# Side-chain swaps in a minibinder against acyl carrier protein

The target is a bacterial acyl carrier protein.

Target sequence: MPGIQETTEIEQTVRSILVTDLFVEVPEIGLDDGLRGIVGLDSLGFVELRVQCEDRFGVRISEKEFSPENFVSIRSISELVRRLQTGPAASGERDVTADRTPGGERSDAG

Starting binder: QLSRKTRRRIYKKFRKEFRKKIIKKFGVPEDMYEAIWKNSAEILKDYKKMRKKGKKLEKKEEKKEKKKKKKNN

Here is the predicted structure of the unmutated complex.
């Protein structure tokens, strides 16, 4: 999406998990930096990252959602979390009108 | 309450112990990248159990330290 370069709260939280809970030593992690390669996260780090994301964002990451493609970068994880927070994880209980803000406009205006 | 240095050491210790468990269980080398995705349900279950035990022990250690200080005071 053009026009937005700043991290949102989700991306900032994922980066914080990597630095604070997974002890990643890269001083600034780009949104598209490969977590396995550039960031250097090891195999079990991905398992911990999954657990931390579930805890911090209050979402459930299924076995199908725990995949190399979804966990390749901060951006991909953040997109997954965003989907889980607005989709089945909400179950309609958290948000009575879930599609009140159709995508493509408001999140990108910042 | 725990410092970053202590939390990092505890995390690395748990990671090391869990890696040994997975290597023994699945016969994979220390780099177990394929295993975490292919066997994710079993690995996550075991990981969460081990992680939960570690956090319980950390809380018990912290409470013991506070009780000791309270008794000495």
């Amino acid at each position: 999406m053009p026009g937005i370069q700043e991290t949102t709260e989700i991306e900032q939280t994922v980066r914080s998990i990597l630095v604070t809970d997974l002890f990643v030593e890269v001083p600034e992690i780009g949104l598209d930096d490969g977590l396995r390669g550039i960031v250097g996260l090891d195999s079990l780090g991905f398992v911990e990252l999954r657990v931390q994301c579930e805890d911090r964002f209050g979402v459930r990451i299924s076995e199908k959602e725990f995949s190399p493609e979804n966990f390749v970068s901060i951006r991909s994880i953040s997109e997954l979390v965003r989907r889980l927070q607005t989709g089945p994880a909400a179950s309609g209980e958290r948000d009575v009108t879930a599609d009140r803000t159709p995508g493509g406009e408001r999140s990108d205006a910042g | 309450q725990l410092s970053r240095k202590t939390r990092r050491r505890i995390y690395k210790k748990f990671r090391k112990e869990f890696r040994k468990k997975i290597i023994k269980k699945f016969g994979v080398p220390e780099d177990m990248y394929e295993a975490i995705w292919k066997n994710s349900a079993e690995i996550l279950k075991d990981y969460k159990k081990m992680r939960k035990k570690g956090k319980k022990l950390e809380k018990k250690e912290e409470k013991k330290e506070k009780k000791k200080k309270k008794k000495n005071n």

None of these binders has been made or assayed, so all structures and effects on binding are predictions.

## 1. I36S and R51H

In the binder's second helix, I36 rests against target S43, F46 and V47, while R51 touches target V51 and forms a salt bridge with E48. The double swap is computed to be unfavorable, and the starting design remains the running best.

S36 reaches only target S43, and H51 merely grazes Q52. Binder M32 also loses its contact, and Y33 a backbone hydrogen bond. Reduced nonpolar burial, the missing salt bridge or both could be responsible.

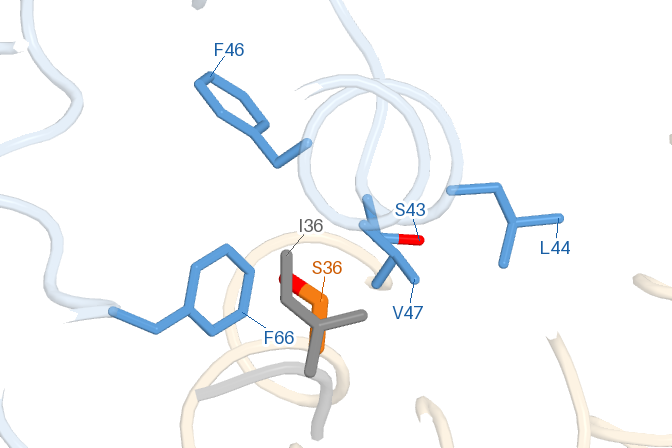
I36S near target S43, F46 and V47, with the old side chain gray, the new one orange and target residues blue. Each close-up shows one of several predicted models, with close polar atoms joined by dashes; the text goes by what most predictions agree on, which may be fewer bonds.

## 2. Y11F

Y11, in the binder's first helix, lies against target L22, F23 and E48. Predicted binding is unchanged, and the swap is set aside. F11 keeps the same partners, suggesting that the hydroxyl adds little to the ring's contribution.

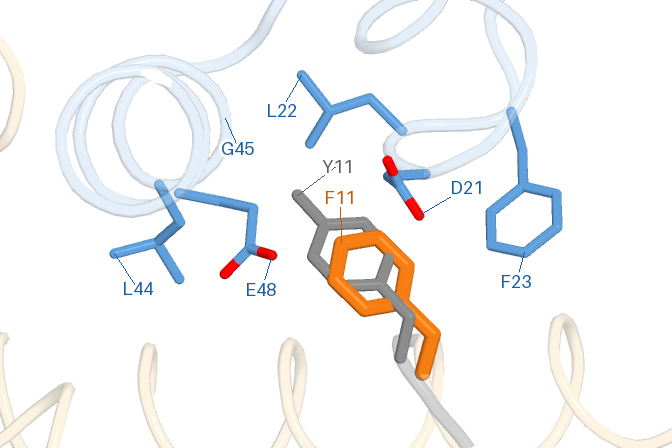
Y11F beside target L22, F23 and E48.

## 3. I36V and W37F

Binder I36 covers target S43, F46 and V47, and W37 sits among target F46, F66, S67, P68 and F71. By the score, this mutant ties with the running best, which stays.

F37 retains the tryptophan's partners, so a smaller ring appears sufficient. V36 loses target F46, and binder Y33 gains target P68, while some contacts with target D42, S43 and L44 disappear.

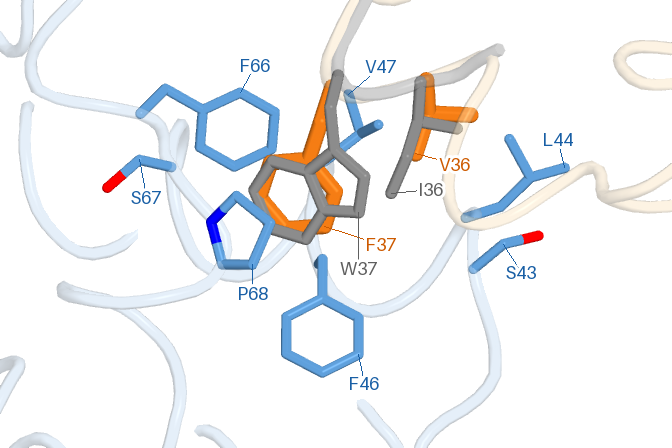
I36V and W37F with target F46, V47, F66 and P68.

## 4. I36Y and W37Y

The same binder pair, which meets at target F46, now becomes two tyrosines. The computed effect is neutral, and neither is kept.

Both let go of F46: Y36 touches target S43, L44 and V47, and Y37 touches F66, S67 and P68. Binder Y33 gains contacts, including a hydrogen bond to the target's L41 backbone, which may offset the losses.

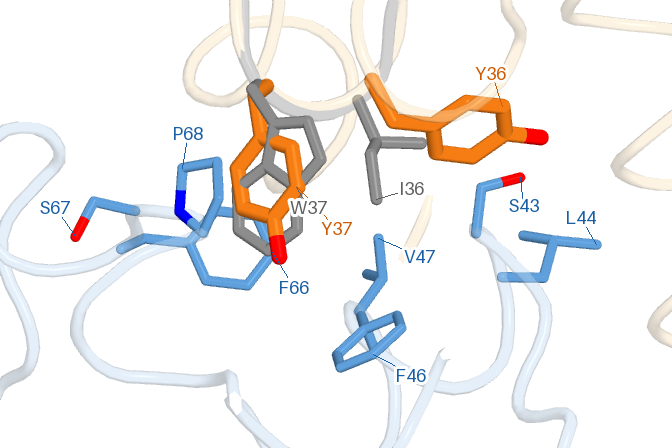
I36Y and W37Y with target S43, F46, V47 and F66.

## 5. R8V and A41R

Binder R8 leans on target F23 and pairs with E25, while A41, in the second helix, touches target E63. Predicted binding holds level, so the running best stands.

V8 still meets F23 but cannot form a salt bridge, and R41 touches E63 without forming one. The E25 pairing may be dispensable.

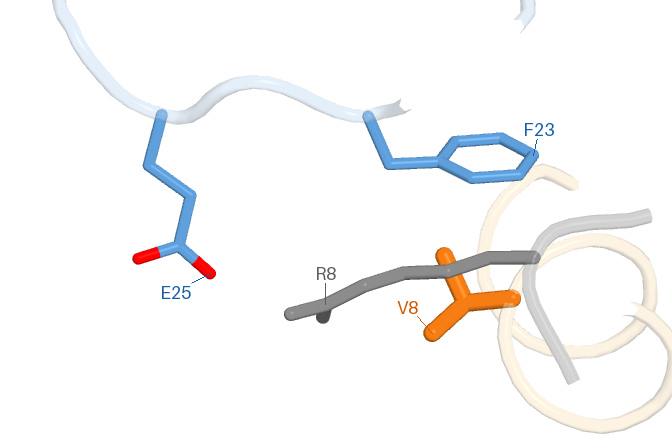
R8V beside target F23 and E25.

## 6. L44W

The binder's L44, in the second helix, contacts target R50. Tryptophan is computed to be neutral and is not adopted.

The larger ring spreads across target V47, R50, V51 and E54, but binder R19 loses its salt bridge to target D42, and M32 leaves the target's L44. These changes may cancel.

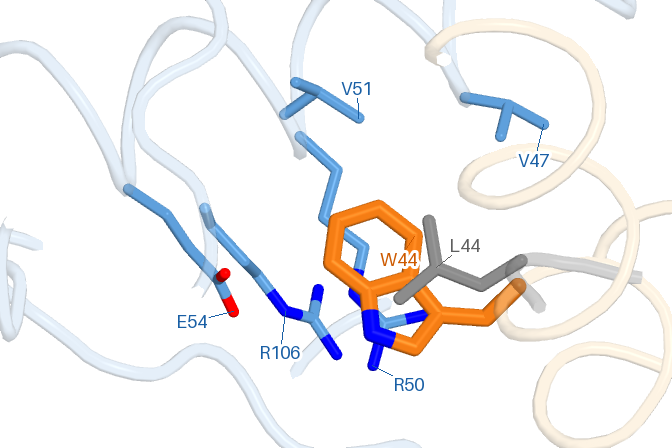
L44W near target V47, R50, V51 and E54, with the old binder overlaid on the new pose.

## 7. N72K

N72, near the binder's C terminus, has no lasting contact with the target. The mutant is equivalent by the score and is dropped. K72 also stays clear, and the separation of binder Y11 from target E48 has no apparent cost.

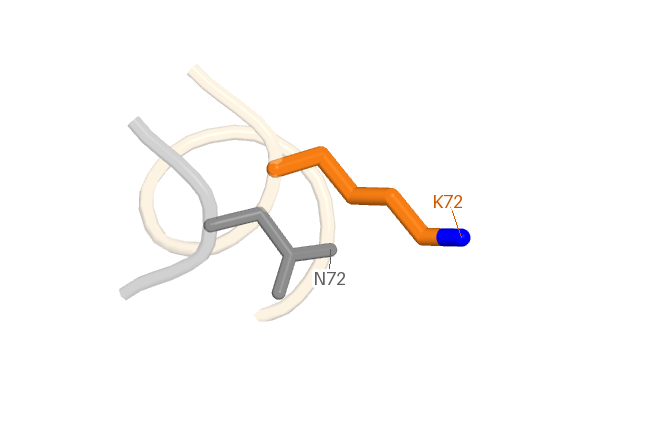
N72K, with the old binder overlaid on the new pose and no target residue nearby.

## 8. K21H and W37F

Binder K21, in the first helix, has no regular target partner, whereas W37 occupies the aromatic patch around target F46 and F66. Predicted binding is improved, and this mutant becomes the running best.

H21 stays off the interface, and F37 holds target F46, F66, S67 and P68 but not F71. Binder Y33 gains target P68, while Y11 loses target E48 and R15 its salt bridge to D42. A smaller ring may help Y33 settle, but that contact also appeared in the neutral mutant 3, so neither swap can be credited alone.

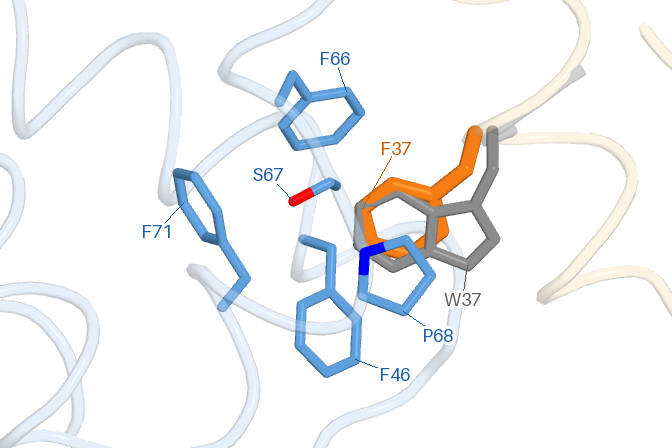
W37F among target F46, F66, S67, P68 and F71.

## 9. Y11F and R15Q

In the running best, Y11 touches target L22 and F23, and R15, a helical turn away, touches target D42 and L44. The pair is computed to be favorable, and both swaps carry forward.

F11 adds target E48 to the ring's partners, and Q15 keeps only L44. Y11F alone was neutral earlier, which hints at a role for R15Q, but the background has changed and the recovered E48 contact may also help.

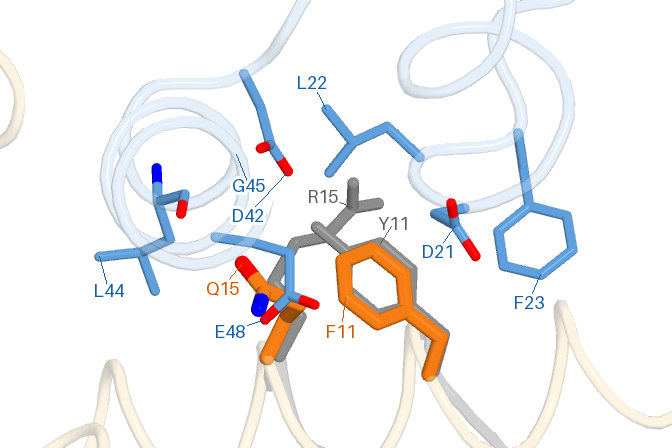
Y11F and R15Q with target L22, F23, D42, L44 and E48.

## 10. F37V and I43L

Binder F37 nestles against target F46, F66, S67 and P68, and I43, farther along the second helix, now touches target V47. This mutant is inferior by the score and is discarded.

Neither new side chain holds a target contact, and binder D31 and Y33 both part from target R36. Valine is probably too short to replace a ring here, although I43L may share the cost.

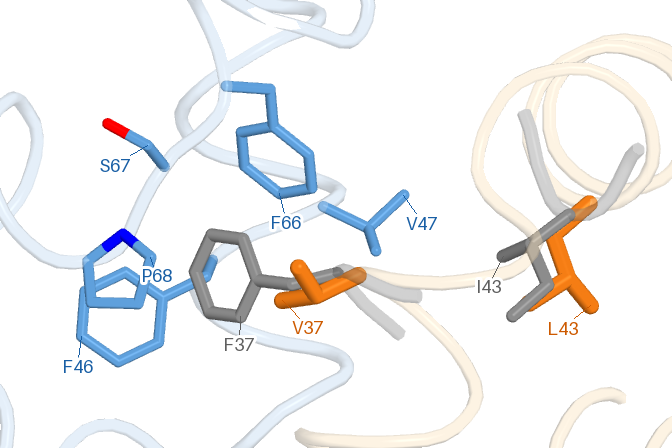
F37V and I43L with target F46, V47, F66 and P68.

## 11. M50S

M50, in the binder's second helix, does not consistently touch the target. Predicted binding is unchanged, and methionine stays. S50 has no partner either; a new salt bridge from binder R51 to target D55 may balance binder I43's loss of target V47.

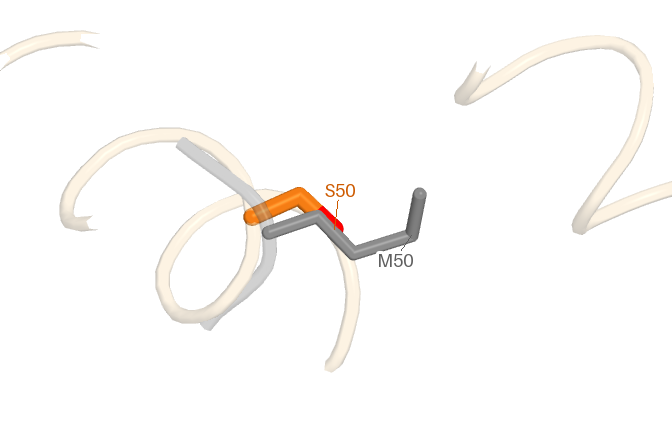
M50S, with no target residue close enough to show.

## 12. K12R

Binder K12, in the first helix, lacks a stable target contact. The swap makes no clear computed difference and is left behind. Arginine keeps the charge and finds no partner, which likely explains the tie.

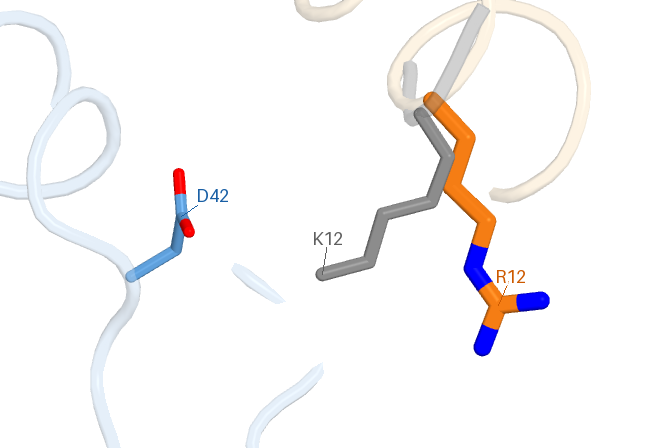
K12R near target D42.

## 13. R7Y

R7, early in the binder's first helix, hydrogen-bonds to the target's T20 backbone and lies against F23. Predicted binding is reduced, so arginine is retained.

Y7 keeps F23 and bonds to target D21 instead. Binder R4 picks up the T20 backbone, while Q15 loses target L44. The flexible, positive arginine may suit this acidic stretch better than a rigid ring.

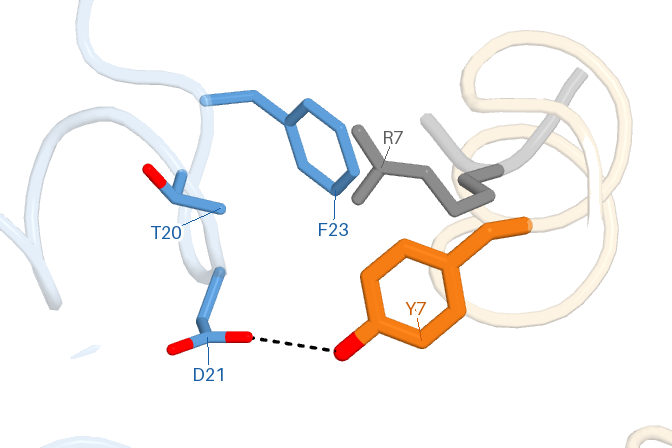
R7Y beside target T20, D21 and F23.

## 14. G54M

G54 sits in the binder's second helix without a persistent target contact. The mutant is superior by the score and becomes the running best.

M54 does not engage the target either, so contacts do not explain the gain. Methionine favors helices more than glycine does and may steady the fold.

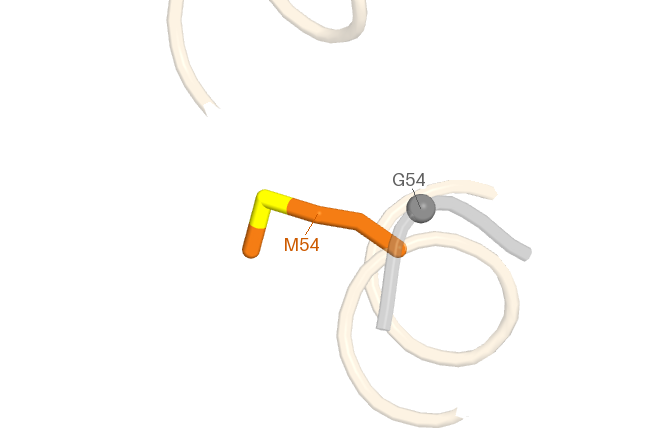
G54M, with no target residue in drawing range.

## 15. K13E

Binder K13, in the first helix, has no settled target partner. Reversing its charge is computed to be neutral, and lysine stays. E13 also remains unengaged, probably leaving the interface undisturbed.

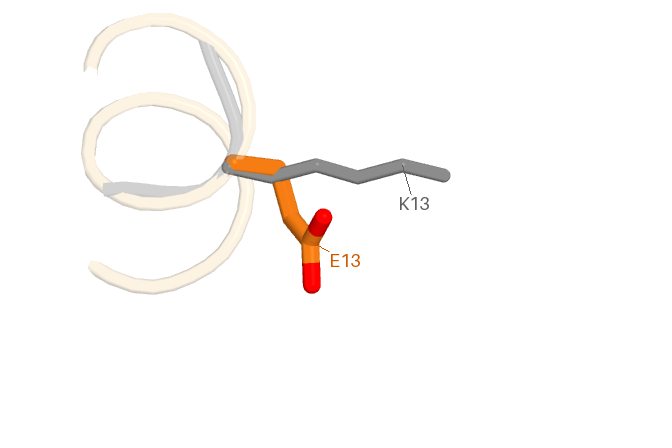
K13E, with no target residue nearby.

## 16. K55L

Binder K55, in the second helix, lies outside the interface. Predicted binding is about the same, and the swap is not kept. L55 gains no partner, and binder R19 slips off target L44 without evident penalty.

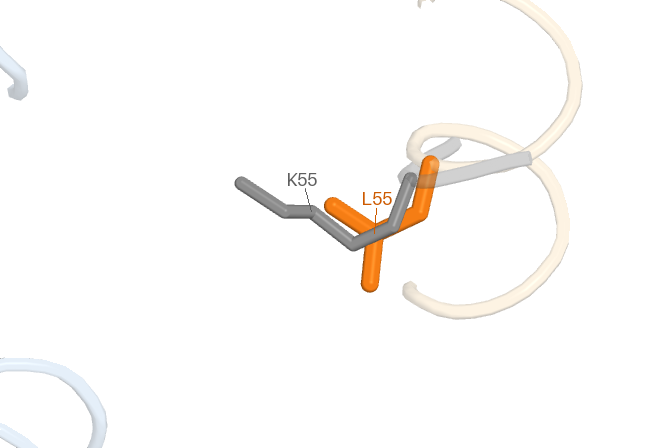
K55L, with no target residue close by.

## The overall best and what this target favors

Mutant 14 is the overall best, carrying Y11F, R15Q, K21H, W37F and G54M. It is far superior to the start by the score, and its interface is predicted with confidence.

Final binder: QLSRKTRRRIFKKFQKEFRKHIIKKFGVPEDMYEAIFKNSAEILKDYKKMRKKMKKLEKKEEKKEKKKKKKNN

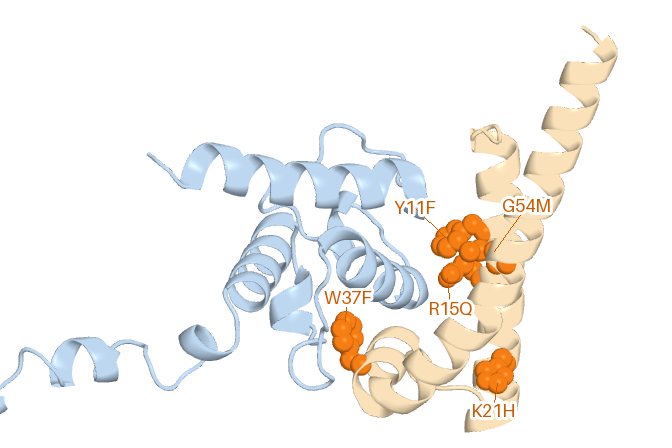
The final complex, with the target pale blue, the binder pale orange and side chains that differ from the start as orange spheres.

On the binder's first helix, the predictions favor a ring at position 11 against target L22 and F23, with R4 and R7 hydrogen-bonding to the backbone of target V19 and T20. Binder Q15, F18 and R19 cover target L44, and salt bridges to target E25 and D42 appear optional.

On the second helix, they favor an aromatic residue at 37, with Y33 alongside, over target F46, F66 and P68. Nonpolar I36 and I43 cover target V47, and binder Y47 hydrogen-bonds to target E48. Binder D31, K48 and R51 complement the charges of target R36, E54 and E48, respectively. Away from the interface, methionine is preferred to glycine at 54.

The predictions disfavor tyrosine at 7 and the paired swaps I36S with R51H and F37V with I43L, both of which strip contacts from target F46 and V47. Extra bulk at binder position 44 brings no computed benefit.